Mutating an antibody Fv against a putative antitoxin

The target is a putative toxin-antitoxin system antitoxin component of the TIGR02293 family, from Pseudomonadaceae.

Target sequence (residues cited without a prefix): MASAVIKRFTPSRRTDDSLWDEIGLPSRGEALYRVVRDGLRYSTFCQIAELAGTDSKLLAEILDISPTTAHRRAKAGRFSPHESDRIIRFAQALAAAVKLFEGDRVQARSWMQAPVKGLGNKPPVDMLATSVEAEAVLDLIGRLEHGIVA

Starting Fv (heavy chain H: and light chain L:, each numbered sequentially): VH: QVQLQESGPGLVKPSETLSLTCTVSGYSINKRYFWGWIRQPPGKGLEWIGSINARGSIQYNPSLKTRVTISVDTSKNQFSLKLSSVTAADTAVYYCARVDLSIDEDSPHIAISLDIWGQGTMVTVSS VL: QSALTQPPSASGSPGQSVTISCTGTSSDVGRYDSFSWYQQHPGKAPKLMIYEVSKRPSGVPDRFSGSKSGNTASLTVSGLQAEDEADYYCSSYARGTLLVFGGGTKLTVL

In silico complex, binder last:
């Protein structure tokens, strides 16, 4: 290298998987299932909280992970498989919302926090602690993404 | 009768931190709304600073993101603004406001409006 | 250089109608039904007049109306009265931030 090192940003990962690339996780398939079974790293959970515009304490509360458990996982460095499954469902909903808004993370975060009139004025973030509710959120995003007649 | 009231020093020295608090009365900030900060330099237009909700979910104007911190204290029914490293360009009237953010399940758009405002407080950055 | 452009001034005589425009300067602004309008008298805080393009809060007279065509929102004030003389700001969701304001329009009642 000459007297300076210049790093250029490459936009080759800007599409469907860019959020997953930022947190270092596969977006689907057997590789993701293995991450869940092995237990999600605590550092990855913190990255997901940051991408969601919140912090690890608040995200744990959203996902029904007690403060005592969250503290133990921070020291151990990994979550249990059951906890990891909940965290990944959250990341999937966030990624789907980002895709719905064509990569606009500000709108996706705001959408996740905004009361939905047809869902009893619950925001999507309050529907992610159980798989049944998380599926309702993903179904809503899918309807908004695919069911729109131009 | 929801009311918002800004409080804090009216004079701040350059390079120091501007610090304001908004006290909310007649409504619990622990509910569905977001809470926002807006500023208006003398004789100029309105500029969005950012917002927070009771859970600490934060959105900042990207042009101010590196200098701004917004926080919430649910026990005092207050939210606060800190703006670091101020210059004369930060001289403005500062408003707090309630942010009504909502969506419809039949449309992907977000509705946003500022339905209740504080009266504003002038902050001057001067030696 | 706001992402929302308003004319700097508008005027009309008592009893007339005036329309103030607010145009998004890119595809990242105005593609949503998120336009709002605020009235500001000198030395006072802004007051919400219109939200969601065309809805009026309780207590706002029906002579204030809003509409949208493409990425341009319009505020129409019919039956102009002296107290309508104020600055008017539009706002909208904009990509990359939660909210952006227009530069403002000074409405003069002649």

All structures and binding outcomes described here are computed predictions, not measurements.

1. The H:Glu105Val mutant's predicted grip on the target is far looser than that of the reference, the best design so far and here the starting Fv. In CDR-H3, H:Glu105 rests against Gly118 in a target loop. With valine, the complex cannot be placed reliably. A short, branched hydrocarbon may suit this site poorly compared with a flexible, charged side chain, but the contacts do not explain so large a loss. The reference stays.

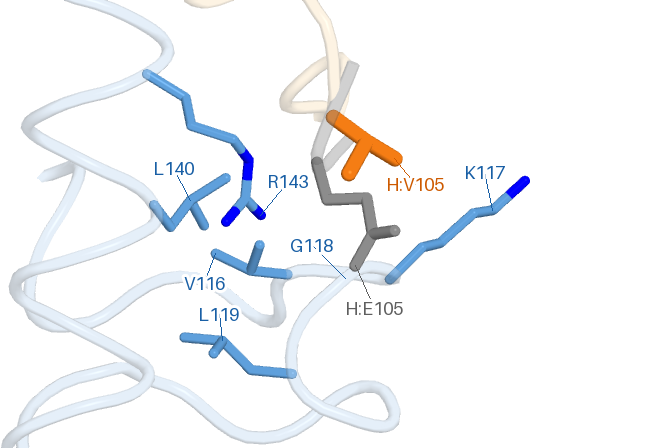
H:Glu105Val near target Val116, Lys117 and Gly118, with the old side chain gray, the new one orange and target residues blue. Only one of the repeated predictions is pictured each time, with dashes for its possible hydrogen bonds; the text follows the consensus of the predictions, so the two can differ.

2. The H:Leu101Ile mutant is predicted to be a worse binder than the reference. H:Leu101, also in CDR-H3, packs against Ser110 and Ala114, where a target helix gives way to a loop. The mutant yields no dependable binding arrangement. Isoleucine is just as large and hydrophobic but branches closer to the backbone, so shape probably matters here. Leucine is kept.

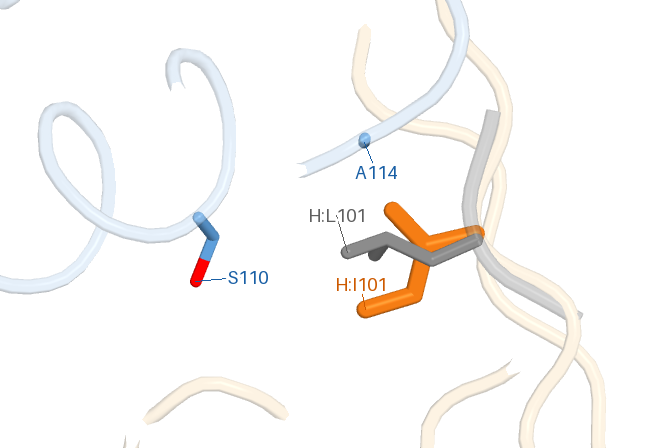
H:Leu101Ile beside target Ser110 and Ala114.

3. If the binder takes on H:Phe34Tyr + L:Tyr93Trp + L:Arg95Pro, its engagement with the target is expected to be severely impaired. In the reference, H:Phe34 of CDR-H1 lies against Gln113. In CDR-L3, L:Tyr93 hydrogen-bonds to Asp104 and touches Gln107, while L:Arg95 bonds to the Glu102 backbone and lies against Asp104. The mutant's position on the target is uncertain. Proline cannot donate arginine's hydrogen bond, and the larger aromatics may crowd their sites, but no one mutation can be blamed. All three are discarded.

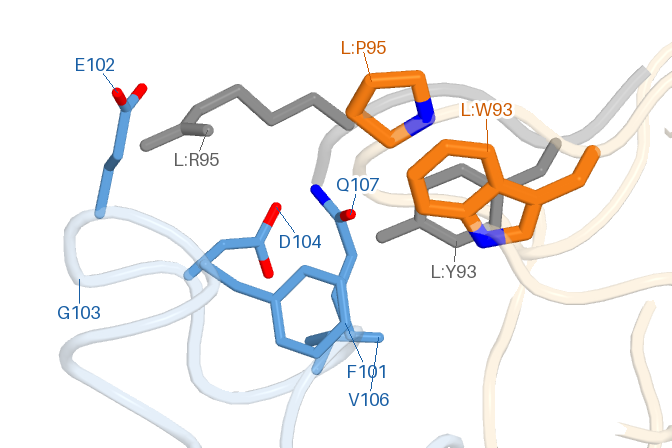
L:Tyr93Trp and L:Arg95Pro near target Glu102, Asp104 and Gln107.

4. Next comes L:Tyr32Asp, and the result is a much looser binder than the reference in the prediction. L:Tyr32 of CDR-L1 only grazes Gln107, yet its replacement leaves no trustworthy model of the complex. So light a contact does not account for the loss. The ring may support neighboring binder loops, or a new negative charge may be unwelcome near the target's acidic Glu102 and Asp104. Tyrosine stays.

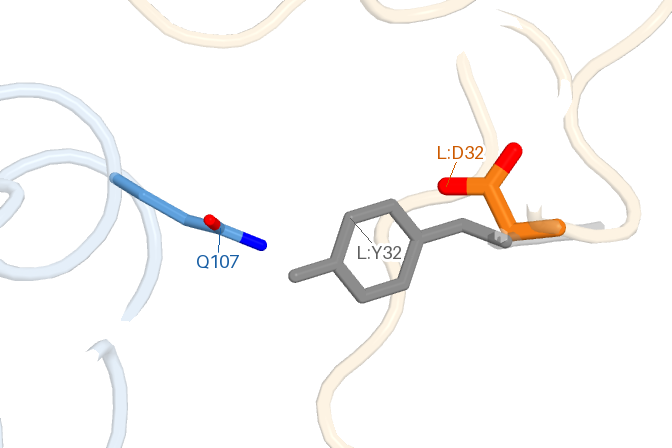
L:Tyr32Asp beside target Gln107.

5. For binding to the target, L:Tyr93Leu is predicted to be beneficial. Leucine gives up tyrosine's hydrogen bond to Asp104 but still packs against the helical Gln107. Elsewhere, L:Glu52 gains a salt bridge to Lys117. A smaller nonpolar side chain may let the light chain settle more comfortably, and the lost hydrogen bond appears dispensable. This mutant becomes the reference.

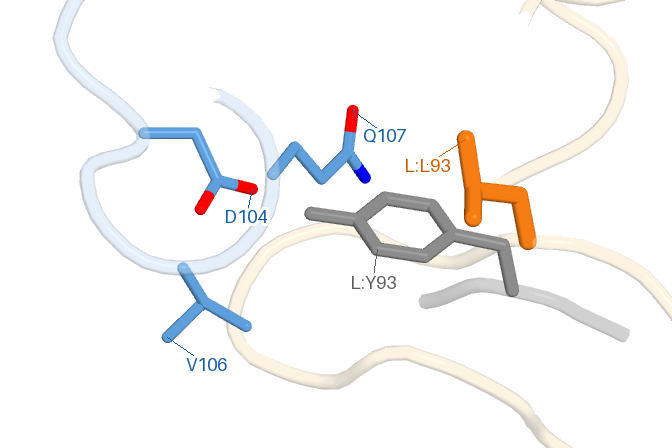
L:Tyr93Leu with target Asp104, Val106 and Gln107.

6. The H:Asp106Trp mutant's computed grip is about the same as the reference's. H:Asp106 of CDR-H3 has no consistent contact with the target, and tryptophan merely brushes Arg143 and Leu144. A large ring contributes little unless it is buried, which may be why the extra bulk makes no clear difference. The mutation is not carried forward.

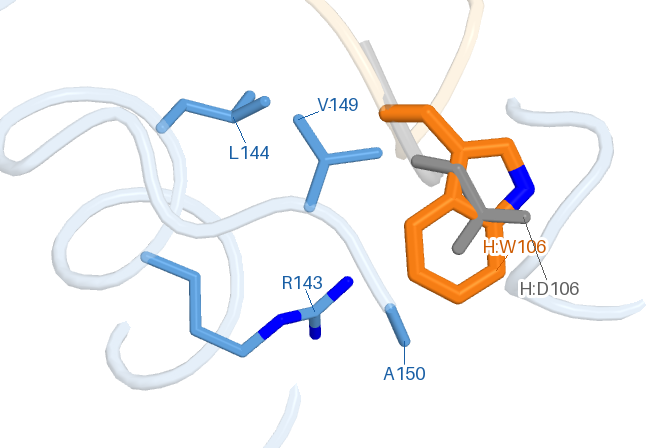
H:Asp106Trp near target Arg143, Leu144, Val149 and Ala150.

7. The H:Asn53Ser + H:Ser57Ala + H:Gln59Glu mutant is modelled as a better binder than the reference. All three sites lie in CDR-H2. H:Ser53 keeps asparagine's hydrogen bond to Gln113 and now also packs against that residue, while H:Ala57 touches Gln113 as serine did. H:Glu59 retains glutamine's contact with Val106 and adds packing and a salt bridge with Arg109 on the same helix.

The neighborhood adjusts too. H:Phe34 reaches Ser110 and Ala114, and H:Ile58 forms a backbone hydrogen bond with Gly53. Meanwhile, H:Ile103 loses its backbone bond to Pro115 and its contact with Pro124, and the L:Glu52 salt bridge disappears. Charge pairing and smaller side chains around Gln113 are both plausible reasons for the gain, but their shares cannot be separated. All three mutations enter the reference.

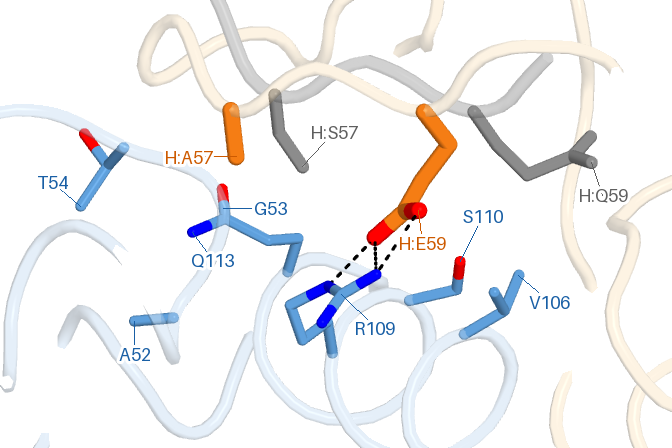
H:Gln59Glu and H:Ser57Ala with target Val106, Arg109, Ser110 and Gln113.

8. With L:Tyr32Gly + L:Leu93Phe + L:Arg95Lys, engagement with the target will likely be impaired. Glycine loses tyrosine's faint touch on Gln107, while phenylalanine packs there as leucine did. Lysine still lies against Asp104 but lacks arginine's hydrogen bond to the Glu102 backbone. H:Ile110 gains contact with Ser110, but H:Phe34 lets go of Ser110 and Ala114, and H:Glu59 no longer packs on Arg109. Positive charge alone may not replace arginine's reach and bonding geometry, although either of the other mutations could be responsible. The reference is unchanged.

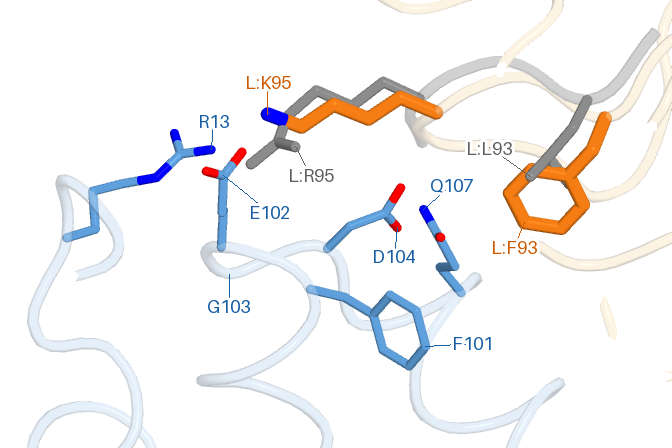
L:Arg95Lys and L:Leu93Phe near target Glu102, Asp104 and Gln107.

9. The next mutation is H:Ile103Ala, which gives a tighter predicted binder than the reference. This CDR-H3 isoleucine packs against Trp111, Ala114 and Val116. Alanine keeps only the Val116 contact, but its backbone hydrogen-bonds to the backbone at Pro115 and Lys117. H:Phe34 also loses its contact with Ser110. The starting Fv made the same backbone bonds with isoleucine, so alanine is not required for them. The smaller side chain may simply make it easier for the loops to pair in the present arrangement. This mutant becomes the reference.

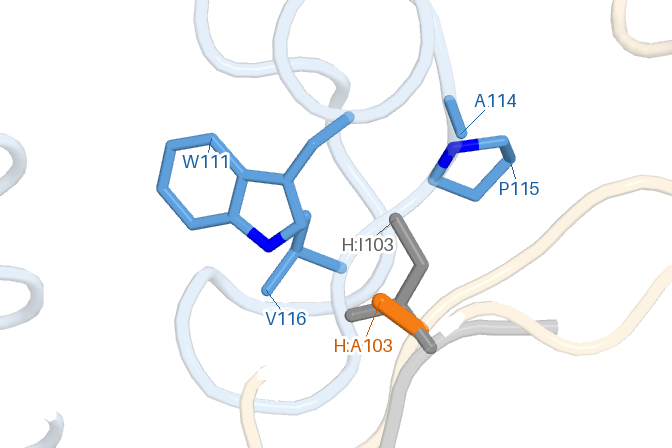
H:Ile103Ala with target Trp111, Ala114, Pro115 and Val116.

10. For binding to the target, L:Gly96Asn is computed to be of little consequence. This CDR-L3 position hydrogen-bonds to Asp104 through its backbone both before and after the mutation. Asparagine can adopt many of the turn conformations open to glycine, which probably preserves the bond, and its side chain adds no contact. Glycine is retained.

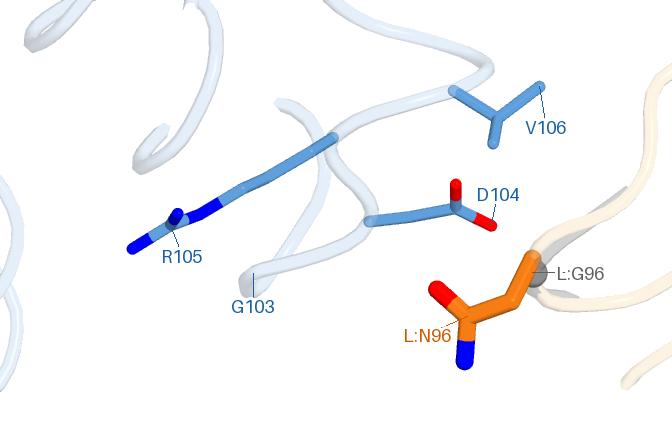
L:Gly96Asn near target Gly103, Asp104, Arg105 and Val106.

11. The H:Arg32Tyr + H:Ile58Phe + L:Ala94Tyr mutant's predicted grip is far looser than the reference's. H:Arg32 of CDR-H1 lies against Pro115, whereas tyrosine finds no lasting contact. H:Phe58 preserves the backbone bond to Gly53, and L:Tyr94 in CDR-L3 only skims Asp104 and Gln107, as alanine did. H:Arg55 gains contact with Leu58, while H:Ser53 stops packing on Gln113. The new rings thus add bulk without adding contacts of their own, though the loss cannot be assigned to any one of them. None is kept.

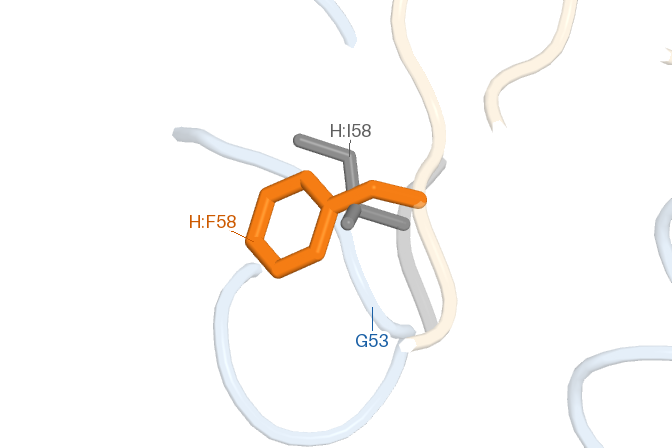
H:Ile58Phe beside target Gly53.

12. The H:Ser53Asn + H:Pro108Leu + L:Gly96Pro mutant is expected to be a much worse binder than the reference. Beforehand, H:Ser53 bonds to and packs against Gln113, H:Pro108 of CDR-H3 sits on the hydrophobic helical residues Leu100, Phe101 and Ile148, and L:Gly96 bonds to Asp104. Afterward, no binding position is predicted with confidence. Asparagine was accommodated at H:53 in the starting Fv, so suspicion falls more on the other two mutations. Removing a proline may loosen CDR-H3, while introducing one in CDR-L3 removes a backbone NH and restricts the turn. The reference stands.

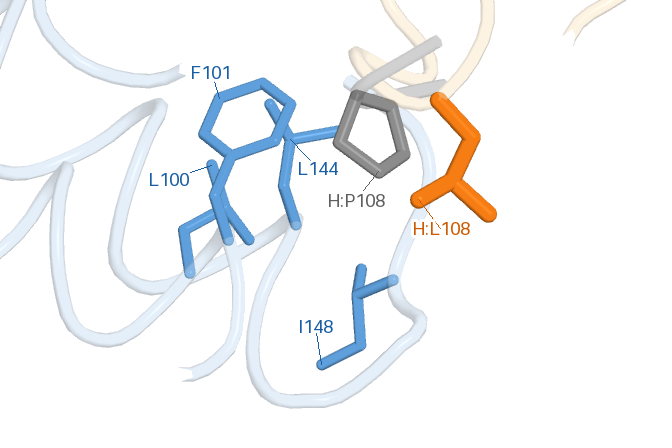
H:Pro108Leu with target Leu100, Phe101, Leu144 and Ile148.

13. If the binder takes on H:Lys31Pro, its engagement with the target is predicted to weaken. Neither residue at this CDR-H1 position makes steady contact with the target. Nevertheless, H:Phe34 loses Ala114, and H:Ser53 loses both its hydrogen bond and its packing with Gln113, although H:Arg55 picks up Leu58. Proline's constrained backbone probably reshapes the loop and disturbs the residues that do make contact. Lysine stays.

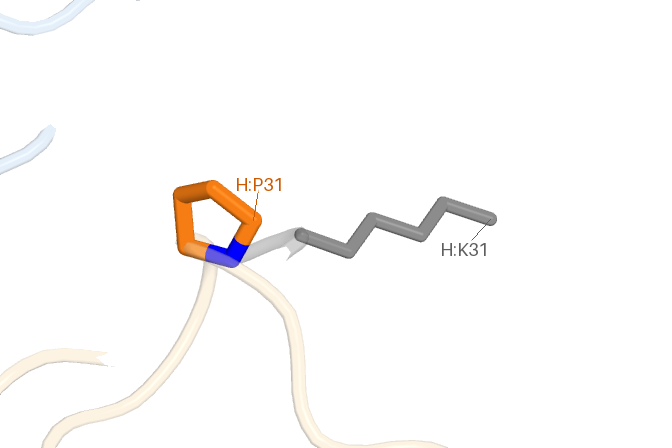
H:Lys31Pro, with no target residue close enough to be drawn.

14. Here the mutation is L:Leu98Thr, and the modelled binder is far looser than the reference. L:Leu98 of CDR-L3 lightly touches Val106 and Ser110. Threonine makes no stable contact, and the Fv shifts on the target. H:Glu105 now meets Gly118, L:Arg95 forms a salt bridge with Asp104, and L:Thr97 reaches Ser110. However, H:Phe34 leaves Gln113 and Ala114, and H:Ser53 loses its hydrogen bond to Gln113. Leucine's hydrophobic bulk may hold the binder in register, and the new contacts appear not to compensate for losing the hold around Gln113. The mutation is dropped.

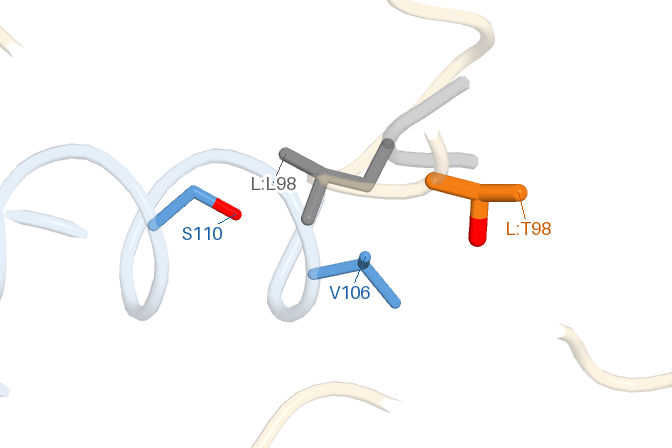
L:Leu98Thr near target Val106 and Ser110.

15. For binding to the target, H:Ile58Thr is predicted to be roughly neutral. The backbone hydrogen bond from this CDR-H2 position to Gly53 persists, and L:Leu98 now packs against Val106. The bond also survived with phenylalanine, which suggests that it depends little on the side chain. Isoleucine remains in the reference.

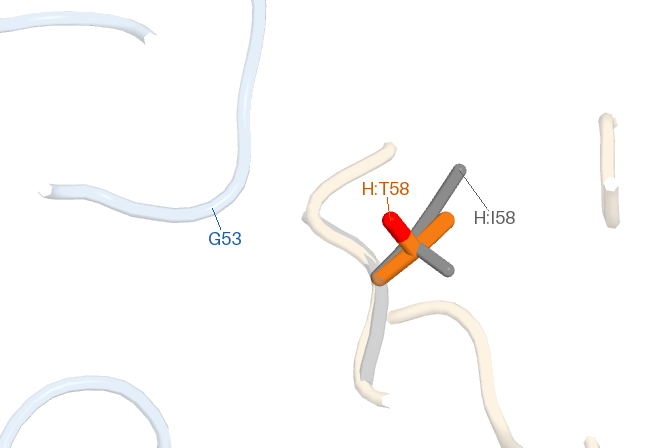
H:Ile58Thr beside target Gly53.

16. The H:Arg55Tyr + H:Asp104Tyr + L:Arg95Asn mutant's computed grip is looser than the reference's. In CDR-H2, H:Tyr55 trades arginine's salt bridge with Asp126 for a hydrogen bond, and adds a backbone-mediated bond to Thr54 and packing against Ile62, Gln113 and Val125. In CDR-H3, H:Tyr104 packs on Lys117, where aspartate only grazed the loop from Val116 to Gly118. L:Asn95 gives up arginine's contacts with Glu102 and Asp104 for a backbone-mediated bond to Gln107.

H:Glu105 gains Gly118, but H:Phe34 loses Ala114, and neither H:Ser53 nor H:Ala57 still packs on Gln113. The new contacts may not repay the removal of arginines from acidic sites and the disturbance around Gln113, though the individual effects are unresolved. These mutations are not kept.

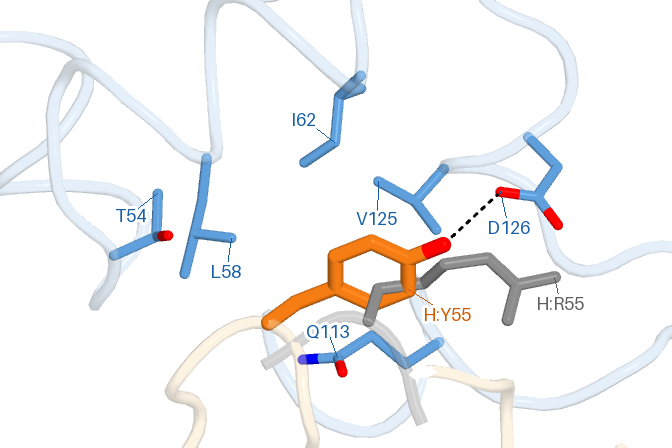
H:Arg55Tyr with target Thr54, Leu58, Ile62, Gln113, Val125 and Asp126.

The best design overall is mutant 9, which carries H:Asn53Ser + H:Ser57Ala + H:Gln59Glu + H:Ile103Ala + L:Tyr93Leu. It is predicted to bind far better than the starting Fv, and its interface is modelled with confidence.

Final Fv: VH: QVQLQESGPGLVKPSETLSLTCTVSGYSINKRYFWGWIRQPPGKGLEWIGSISARGAIEYNPSLKTRVTISVDTSKNQFSLKLSSVTAADTAVYYCARVDLSADEDSPHIAISLDIWGQGTMVTVSS VL: QSALTQPPSASGSPGQSVTISCTGTSSDVGRYDSFSWYQQHPGKAPKLMIYEVSKRPSGVPDRFSGSKSGNTASLTVSGLQAEDEADYYCSSLARGTLLVFGGGTKLTVL

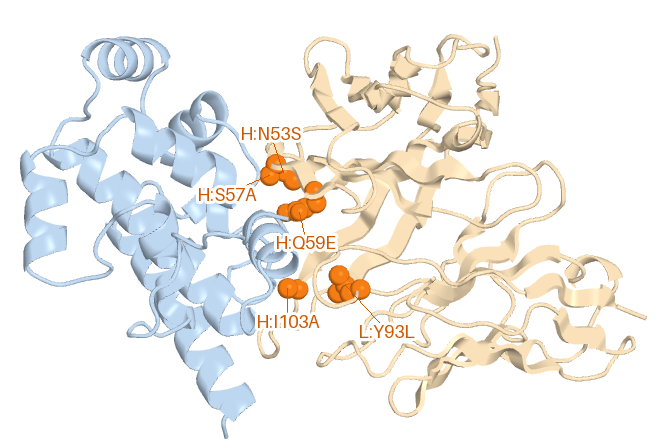
The whole final complex, with the target pale blue, the binder pale orange and side chains that differ from the start as orange spheres.

Against this target, the predictions favor a close fit along the helix from Val106 to Gln113 and the loop that follows. H:Phe34 and the small H:Ser53 and H:Ala57 surround Gln113, while leucines at H:101 and L:93 meet Ser110 and Gln107. A small residue at H:103 accompanies backbone pairing with Pro115 and Lys117, flanked by H:Arg32 and H:Glu105. The nonpolar H:Pro108 and H:Ile110 cover the hydrophobic patch around Phe101. The preferred design also matches charges, with H:Glu59 facing Arg109, H:Arg55 facing Asp126, and L:Arg95 beside Glu102 and Asp104, although these pairings are not tested singly.

The predictions disfavor valine at H:105, isoleucine at H:101 and proline at H:31. They also disfavor replacing L:Tyr32 with aspartate or L:Leu98 with threonine, even though both residues make only light contact with the target. H:58, H:106 and L:96 each tolerate the single substitution tried, without clear benefit. Added aromatic bulk brings no predicted gain in any mutant, so the favored route is compact side chains, backbone hydrogen bonds and complementary charges that leave the hold on Gln113 intact.